User: How can a binder cover a mostly helical surface where greasy side chains lie among both acids and bases? The target is the crossover junction endodeoxyribonuclease RusA from Alphaproteobacteria, and the binder is an 80-residue minibinder.

Target sequence: MKTIVMPFPPSSLSGHAKGHWRAKAAETRQWRDHAWMAALEAGARKARLGDGDIVLRVRFVPPNHRSDRTNFPNRMKPIFDGIADALKVNDRRFLPKYEFAESEKPGRVEITIGALA

Starting binder: QNMTVDLEKVGDKFRLIAIGPLNMVLVFSDPDDFFRSILHFFKKNPSVSQDDVIEKARKILKKGDFDKFMKKYKKFVLSN

A model of the two together, with the target as the first chain:
């Protein structure tokens, strides 16, 4: 598979806010749907995956220096759900490994999927 | 619902450009993945004009590829 590239996920995708989850349903669904398409673009329908963990190398390229890096993983759930949909797997198989790059305009997040060797 | 979709062909690759609350550019080498992504937009975004997007597809696709897309689209309409 090629690397999946998404726009940098906004803080509004964070799963921390109680009550906000219902207000965010449309945004969450849109990011999930776009991640599904990005996974297809990367070749998810032709991916050859084993039965074990699926390693995801997640490289954050933020658009600026305003947000704490430790908050970025909390924004990834809708994107992982979309990738899992495209791969037709349960996301409990995902083993994410996070990397933090310098900022660039526009920002992005890069997800590289590998099978266990 | 407030997404617009544009389609382009660049060399032997197909671009899907989604503009709205989330802006994305997707580049497909496999026309079948391109067609599936267009139909996914139709399913998930009822406000998107299917006729407008189909006309854009007609302009950029070779006749054979457009015929394959329209076969998928007709099945999509019957299933949805």
């Amino acid at each position: 598979m090629k690397t999946i590239v998404m726009p940098f996920p906004p803080s509004s995708l964070s799963g921390h806010a109680k009550g906000h989850w219902r207000a965010k349903a449309a945004e969450t669904r849109q990011w999930r749907d776009h991640a599904w398409m990005a996974a297809l673009e990367a070749g998810a329908r032709k991916a050859r995956l084993g039965d074990g963990d699926i390693v995801l190398r997640v490289r954050f390229v933020p658009p600026n220096h305003r947000s704490d890096r430790t908050n970025f993983p909390n924004r990834m759930k809708p994107i992982f759900d979309g990738i899992a949909d495209a791969l037709k797997v349960n996301d409990r198989r995902f083993l994410p490994k996070y990397e933090f790059a310098e900022s660039e305009k526009p920002g992005r997040v890069e997800i590289t999927i590998g099978a266990l060797a | 619902q407030n997404m617009t979709v544009d389609l382009e062909k660049v060399g032997d690759k197909f671009r899907l450009i989604a503009i709205g609350p989330l802006n994305m550019v997707l580049v497909f080498s496999d026309p079948d993945d391109f067609f599936r992504s267009i139909l996914h937009f139709f399913k998930k975004n009822p406000s998107v004009s299917q006729d407008d997007v189909i006309e854009k597809a007609r302009k950029i696709l070779k006749k054979g590829d457009f015929d394959k897309f329209m076969k998928k689209y007709k099945k999509f309409v019957l299933s949805n």

Advisor: It has to shield nonpolar surface while leaving charged groups with either water or a partner. Every structure and every effect on binding here comes from computation, with no experimental measurement behind it.

In the starting model, a binder loop and the third strand run across target P7, H34, M37 and E41. The binder's first helix and the loop before it reach from target D33 to R45 and K46. This design is the baseline until a better one replaces it.

User: Does H40K in the binder loosen its hold on the target?

Advisor: Yes, the predicted hold is reduced. Binder H40, in the first helix, rests against target D33, W36 and M37. With lysine, the binder cannot be placed reliably. Lysine could in principle pair with target D33, but a flexible chain may be a poor replacement for the flat ring.

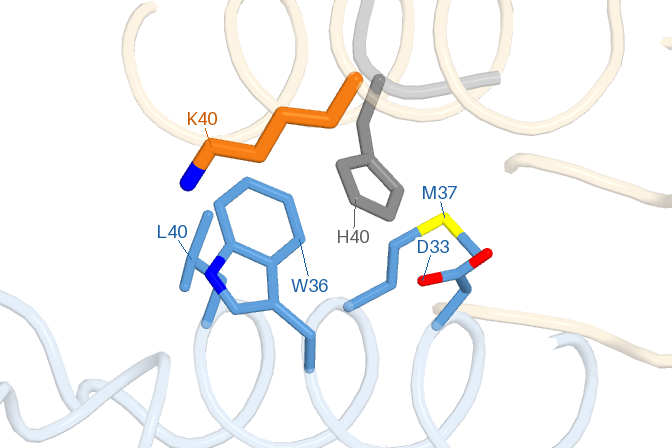
H40K is overlaid on the baseline pose, with the old side chain gray, the new one orange, and target D33, W36, M37 and L40 blue. Throughout, dashed lines are the polar contacts of just the one model drawn; the text follows the consensus of the predictions, so the two can differ.

User: Does K44D improve binding?

Advisor: No, it is predicted to make binding worse. Binder K44 lies one helical turn beyond H40 and touches target D33. The aspartate design has no dependable bound structure, and a plausible cause is repulsion between the new acid and the target's.

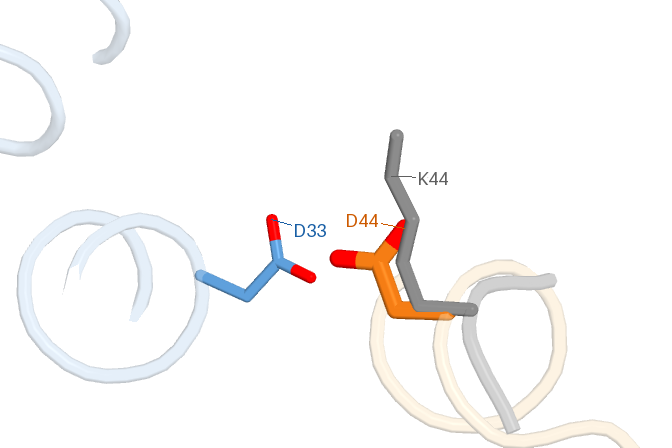
K44D is overlaid on the baseline pose beside target D33.

User: Can you tell me whether F28Y improves or worsens binding?

Advisor: It worsens predicted binding. Binder F28, on the third strand, lies against target L40 and E41. Tyrosine adds only a hydroxyl, yet the binding arrangement becomes uncertain. There may be too little room for that group, or no partner for it.

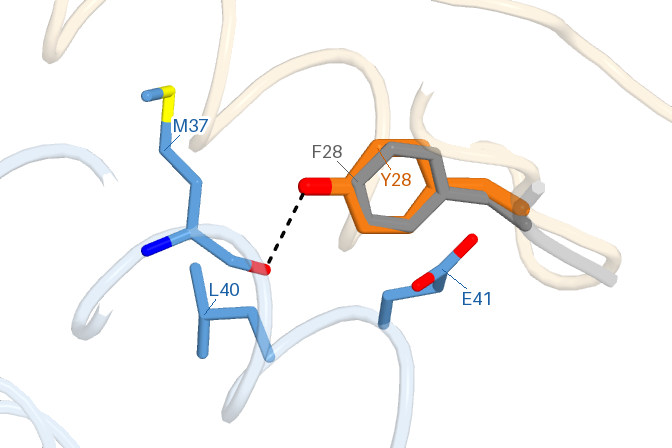
F28Y is shown with target M37, L40 and E41.

User: If H40E were the only difference from the baseline, would binding remain the same?

Advisor: No, it is expected to decrease, and the model settles on no clear complex. Glutamate removes the ring that meets target W36 and M37, and would bring a negative charge toward target D33. Since lysine also does worse, charge alone is unlikely to be the explanation.

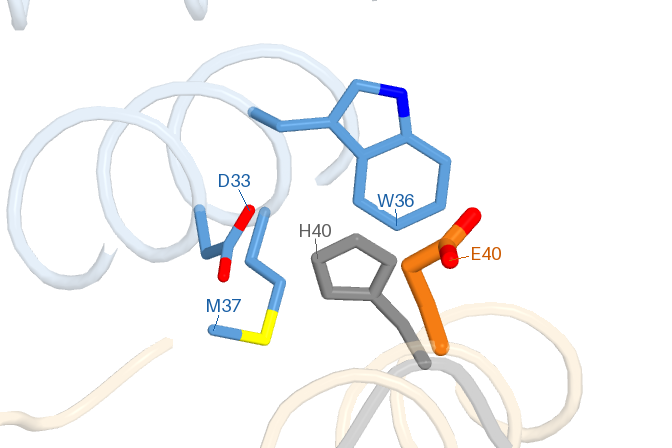
H40E is laid onto the baseline pose near target D33, W36 and M37.

User: Does D33P in the binder weaken its grip?

Advisor: Yes, the modelled grip weakens. The binder's own D33, early in the first helix, forms a salt bridge with target R45. Proline cannot make that pair and also constrains the backbone. Either could matter, and there is no trustworthy pose to separate them.

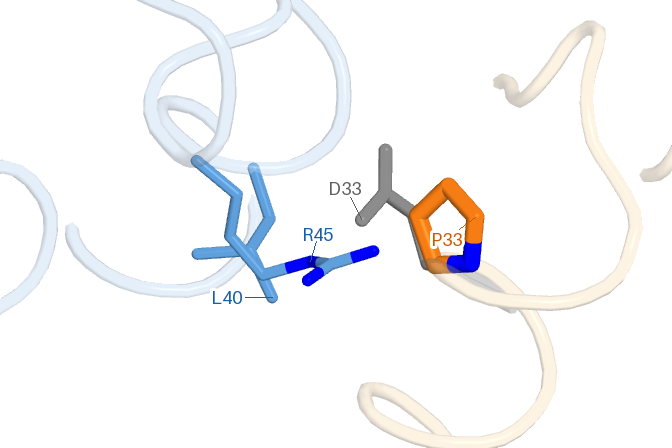
Binder D33P is laid onto the baseline pose near target L40 and R45.

User: Does R36E make binding better?

Advisor: No, the prediction is roughly neutral, so the baseline stays. Binder R36, in the first helix, presses against target R45, putting two positive charges together. Glutamate removes that conflict but only grazes target W36, L40 and R45. Binder D32 also loses its salt bridge to R45, and binder M24 its contact with target P7. These losses may cancel the relief from repulsion.

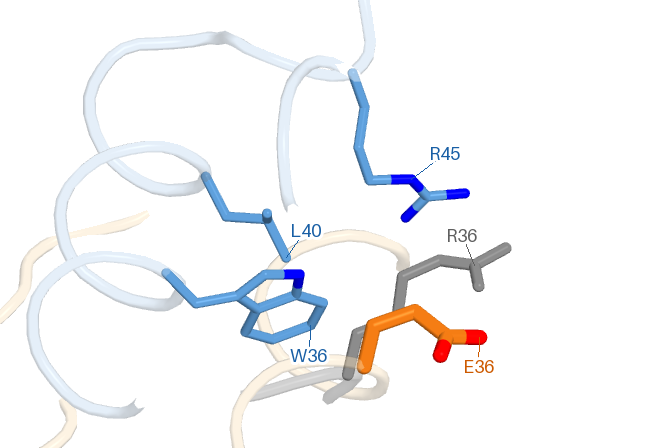
R36E is shown with target W36, L40 and R45.

User: Does H40R help or hurt binding?

Advisor: It hurts, according to the prediction. Arginine offers a flat, hydrogen-bonding tip, but on a much longer chain than histidine's. No convincing complex emerges, which suggests that it fits poorly where the ring meets target D33, W36 and M37.

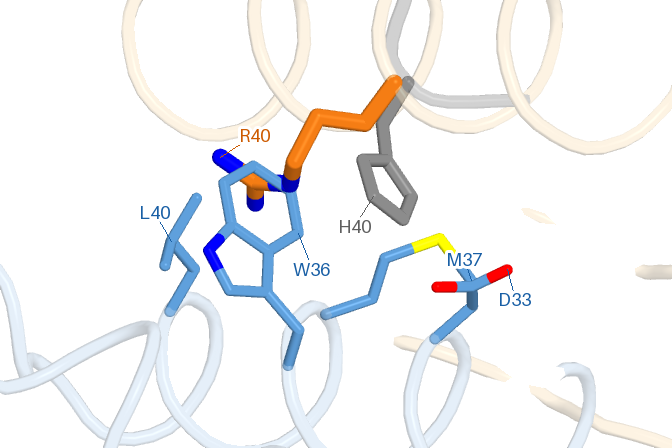
H40R is overlaid on the baseline pose with target D33, W36, M37 and L40.

User: With H40V as the only substitution, would binding stay the same?

Advisor: No, computed binding falls, and the binder's placement is unresolved. Valine is short and nonpolar, and may not span target D33, W36 and M37 as histidine does. Together, the substitutions at this position point toward a need for histidine's particular shape and polarity.

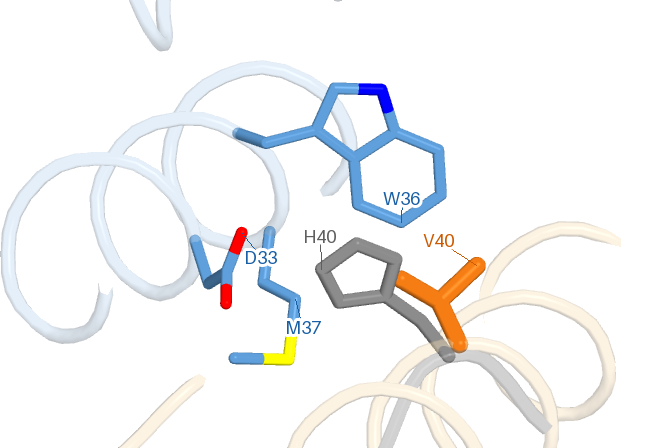
H40V is overlaid on the baseline pose with target D33, W36 and M37.

User: Does N23D reduce how well the binder holds on?

Advisor: Yes, a weaker hold is predicted. Binder N23 sits in the loop before the third strand and only brushes target P7, yet the aspartate design gives no reliable pose. The contacts do not explain this result.

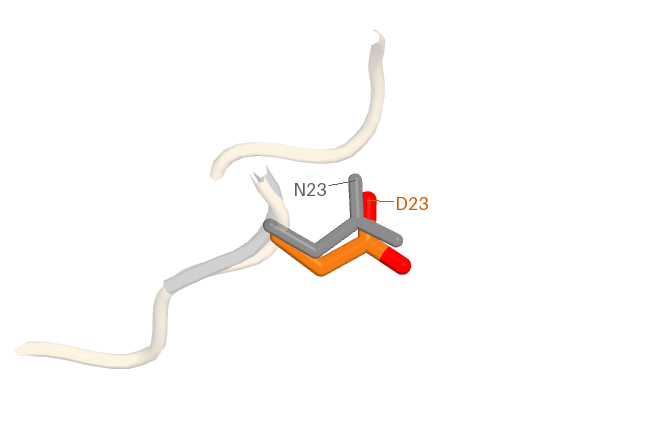
N23D is shown with no target residue close enough to be drawn.

User: Does L26K improve binding?

Advisor: No, modelled binding gets worse. Binder L26, on the third strand, nestles against target M37, A38 and E41. The lysine design has no well-defined docking position. Burying a charge beside methionine and alanine probably costs more than any pairing with E41 could repay.

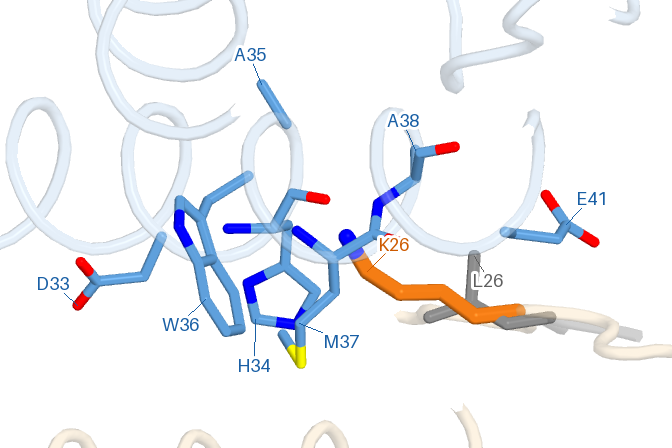
L26K is laid onto the baseline pose near target H34, M37, A38 and E41.

User: Can you tell me whether D30E strengthens or weakens binding?

Advisor: It weakens binding in the prediction. Binder D30, in the loop leading to the first helix, makes a salt bridge with target K46. Glutamate keeps the charge and adds a methylene, but leaves the complex uncertain. The side chain's length may matter to the bridge or to the loop's shape.

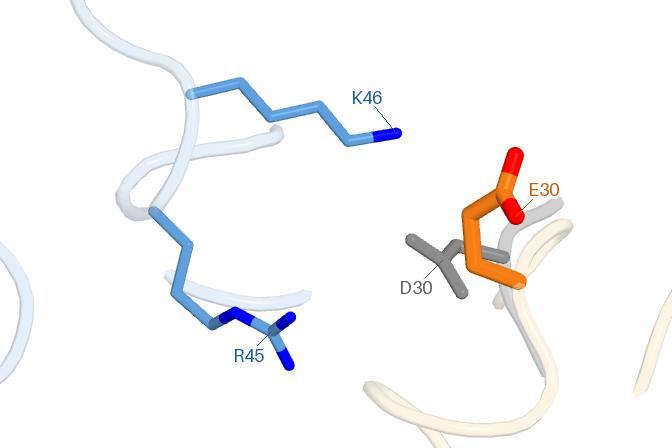
D30E is shown with target R45 and K46.

User: If only D32Q is changed, does binding hold steady?

Advisor: No, it is predicted to drop. Binder D32, near the start of the first helix, forms a salt bridge with target R45. Glutamine is longer and neutral, and the model cannot place this design with confidence. Lost charge attraction is a reasonable explanation.

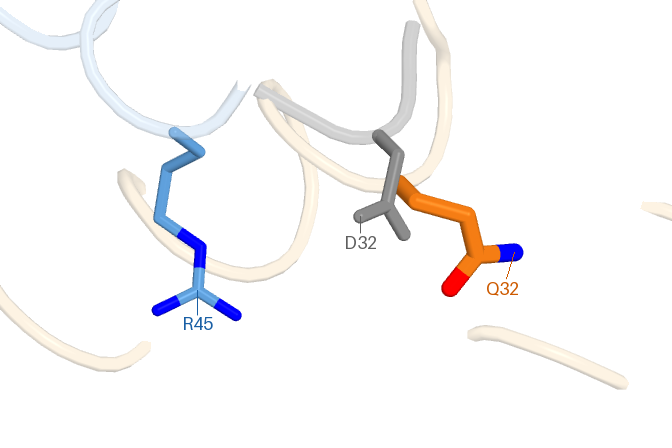
D32Q is shown beside target R45.

User: Does F28W loosen the binder's hold?

Advisor: Yes, the computed hold is looser. Tryptophan puts a larger ring system where phenylalanine meets target L40 and E41, and no dependable arrangement results. Like tyrosine, it adds both bulk and a polar group, so this spot seems to prefer the plain phenyl ring.

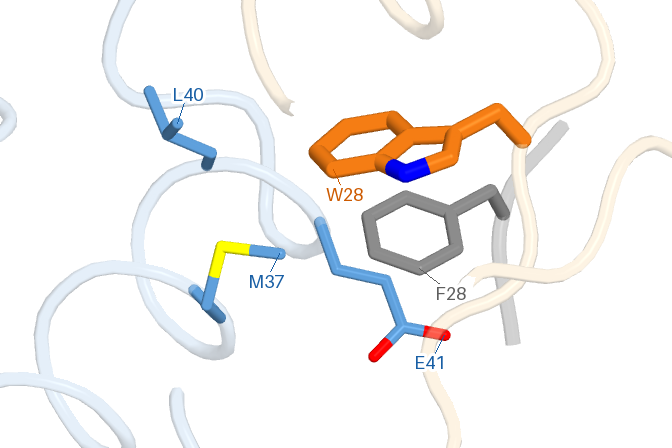
F28W is shown with target M37, L40 and E41.

User: Does F41I improve binding?

Advisor: Yes, predicted binding improves greatly, and this design becomes the baseline. Binder F41, in the first helix, contacts target H34 and M37, whereas isoleucine keeps only M37. The gains appear nearby: binder H40 now forms a hydrogen bond to target D33, and binder D33 settles against target L40. The smaller hydrophobic side chain may let the helix seat better, even though it touches less of the target itself.

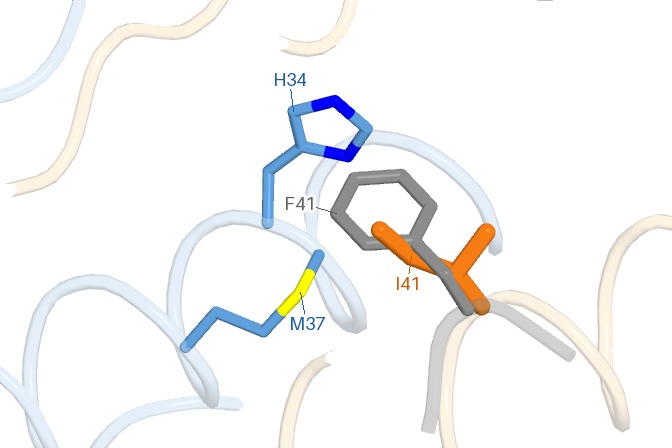
F41I is shown with target H34 and M37.

User: With F41I in place, does R36D improve or worsen binding?

Advisor: It improves computed binding, so the baseline now carries F41I/R36D. Aspartate keeps contact with target R45 and replaces the like-charge encounter with a salt bridge. Binder D32 also gains a backbone hydrogen bond to R45.

Charge reversal may be only part of the reason, because R36E is roughly neutral. The shorter acid may position its charge better, but the glutamate design lacks F41I, so the comparison does not isolate length.

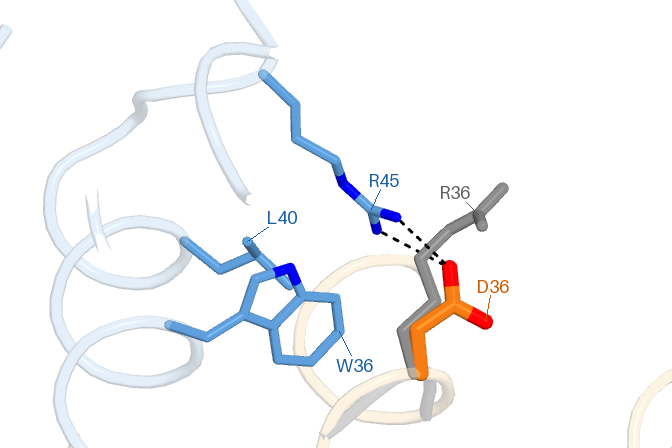
R36D is shown with target W36, L40 and R45.

User: If binder D33K were the only difference from this baseline, would binding remain the same?

Advisor: No, it is expected to decrease sharply. Binder D33 touches target L40 and pairs with target R45. Lysine would confront that arginine with another positive charge, and the design has no credible bound pose. Along with D33P, this suggests that the acid is important here.

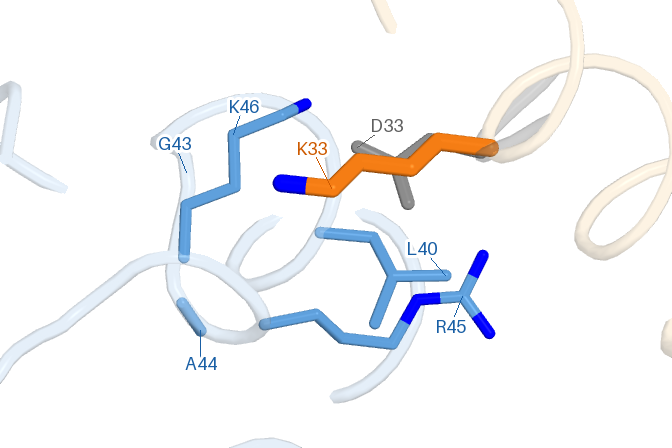
Binder D33K is overlaid on the baseline pose near target L40, R45 and K46.

User: Does D30T reduce the hold on the target?

Advisor: Yes, the predicted hold is reduced. Binder D30 both lies against target K46 and forms a salt bridge with it, while the uncharged threonine makes only glancing contact. Since glutamate also does worse, the position appears to need both aspartate's charge and its short reach.

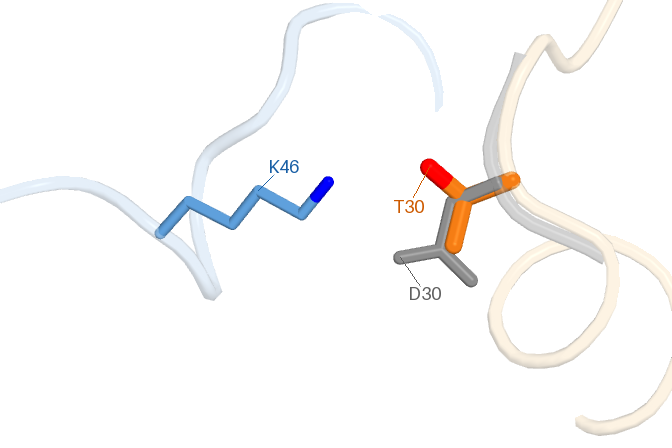
D30T is shown beside target K46.

User: Which design is best overall?

Advisor: The F41I/R36D design, which is predicted to bind far better than the start and has a confidently modelled interface.

Its sequence: QNMTVDLEKVGDKFRLIAIGPLNMVLVFSDPDDFFDSILHIFKKNPSVSQDDVIEKARKILKKGDFDKFMKKYKKFVLSN

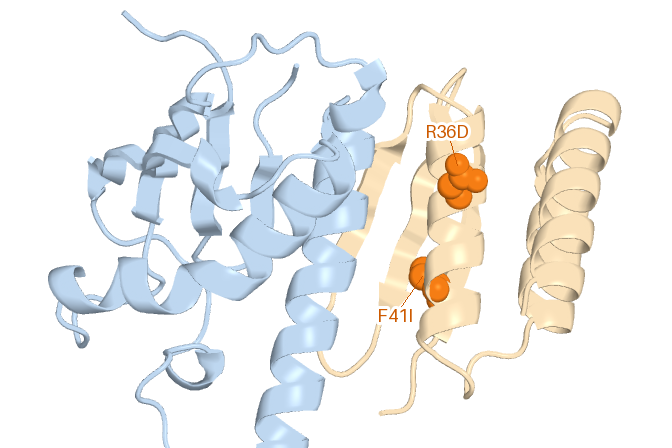
The whole complex is shown with the target pale blue, the binder pale orange, and the F41I/R36D side chains as orange spheres.

User: What does this target want from a binder?

Advisor: The predictions favor a closely fitted nonpolar center. Binder L26 and I41 meet target M37, with the small S37 alongside, and binder F28 covers target L40 and E41. Isoleucine is much preferred to phenylalanine at binder position 41. Binder P21, L22 and M24 extend the contact over target M6, P7, Q30, W31 and H34, and binder V27 makes a backbone hydrogen bond to target E41, though no substitution tests those four positions.

Around that center, they favor matching the local charge. Aspartates at binder positions 30, 32, 33 and 36 face target R45 and K46. At the other end, binder K44 and H40 meet target D33, with the histidine supplying a hydrogen bond and also lying against target W36.

In the binder, the predictions disfavor lysine at 26, larger and more polar rings at 28, aspartate at 23 or 44, and every tested replacement of H40. They also argue against removing the acids at 30, 32 or 33, and at 30 even against lengthening the acid by one carbon.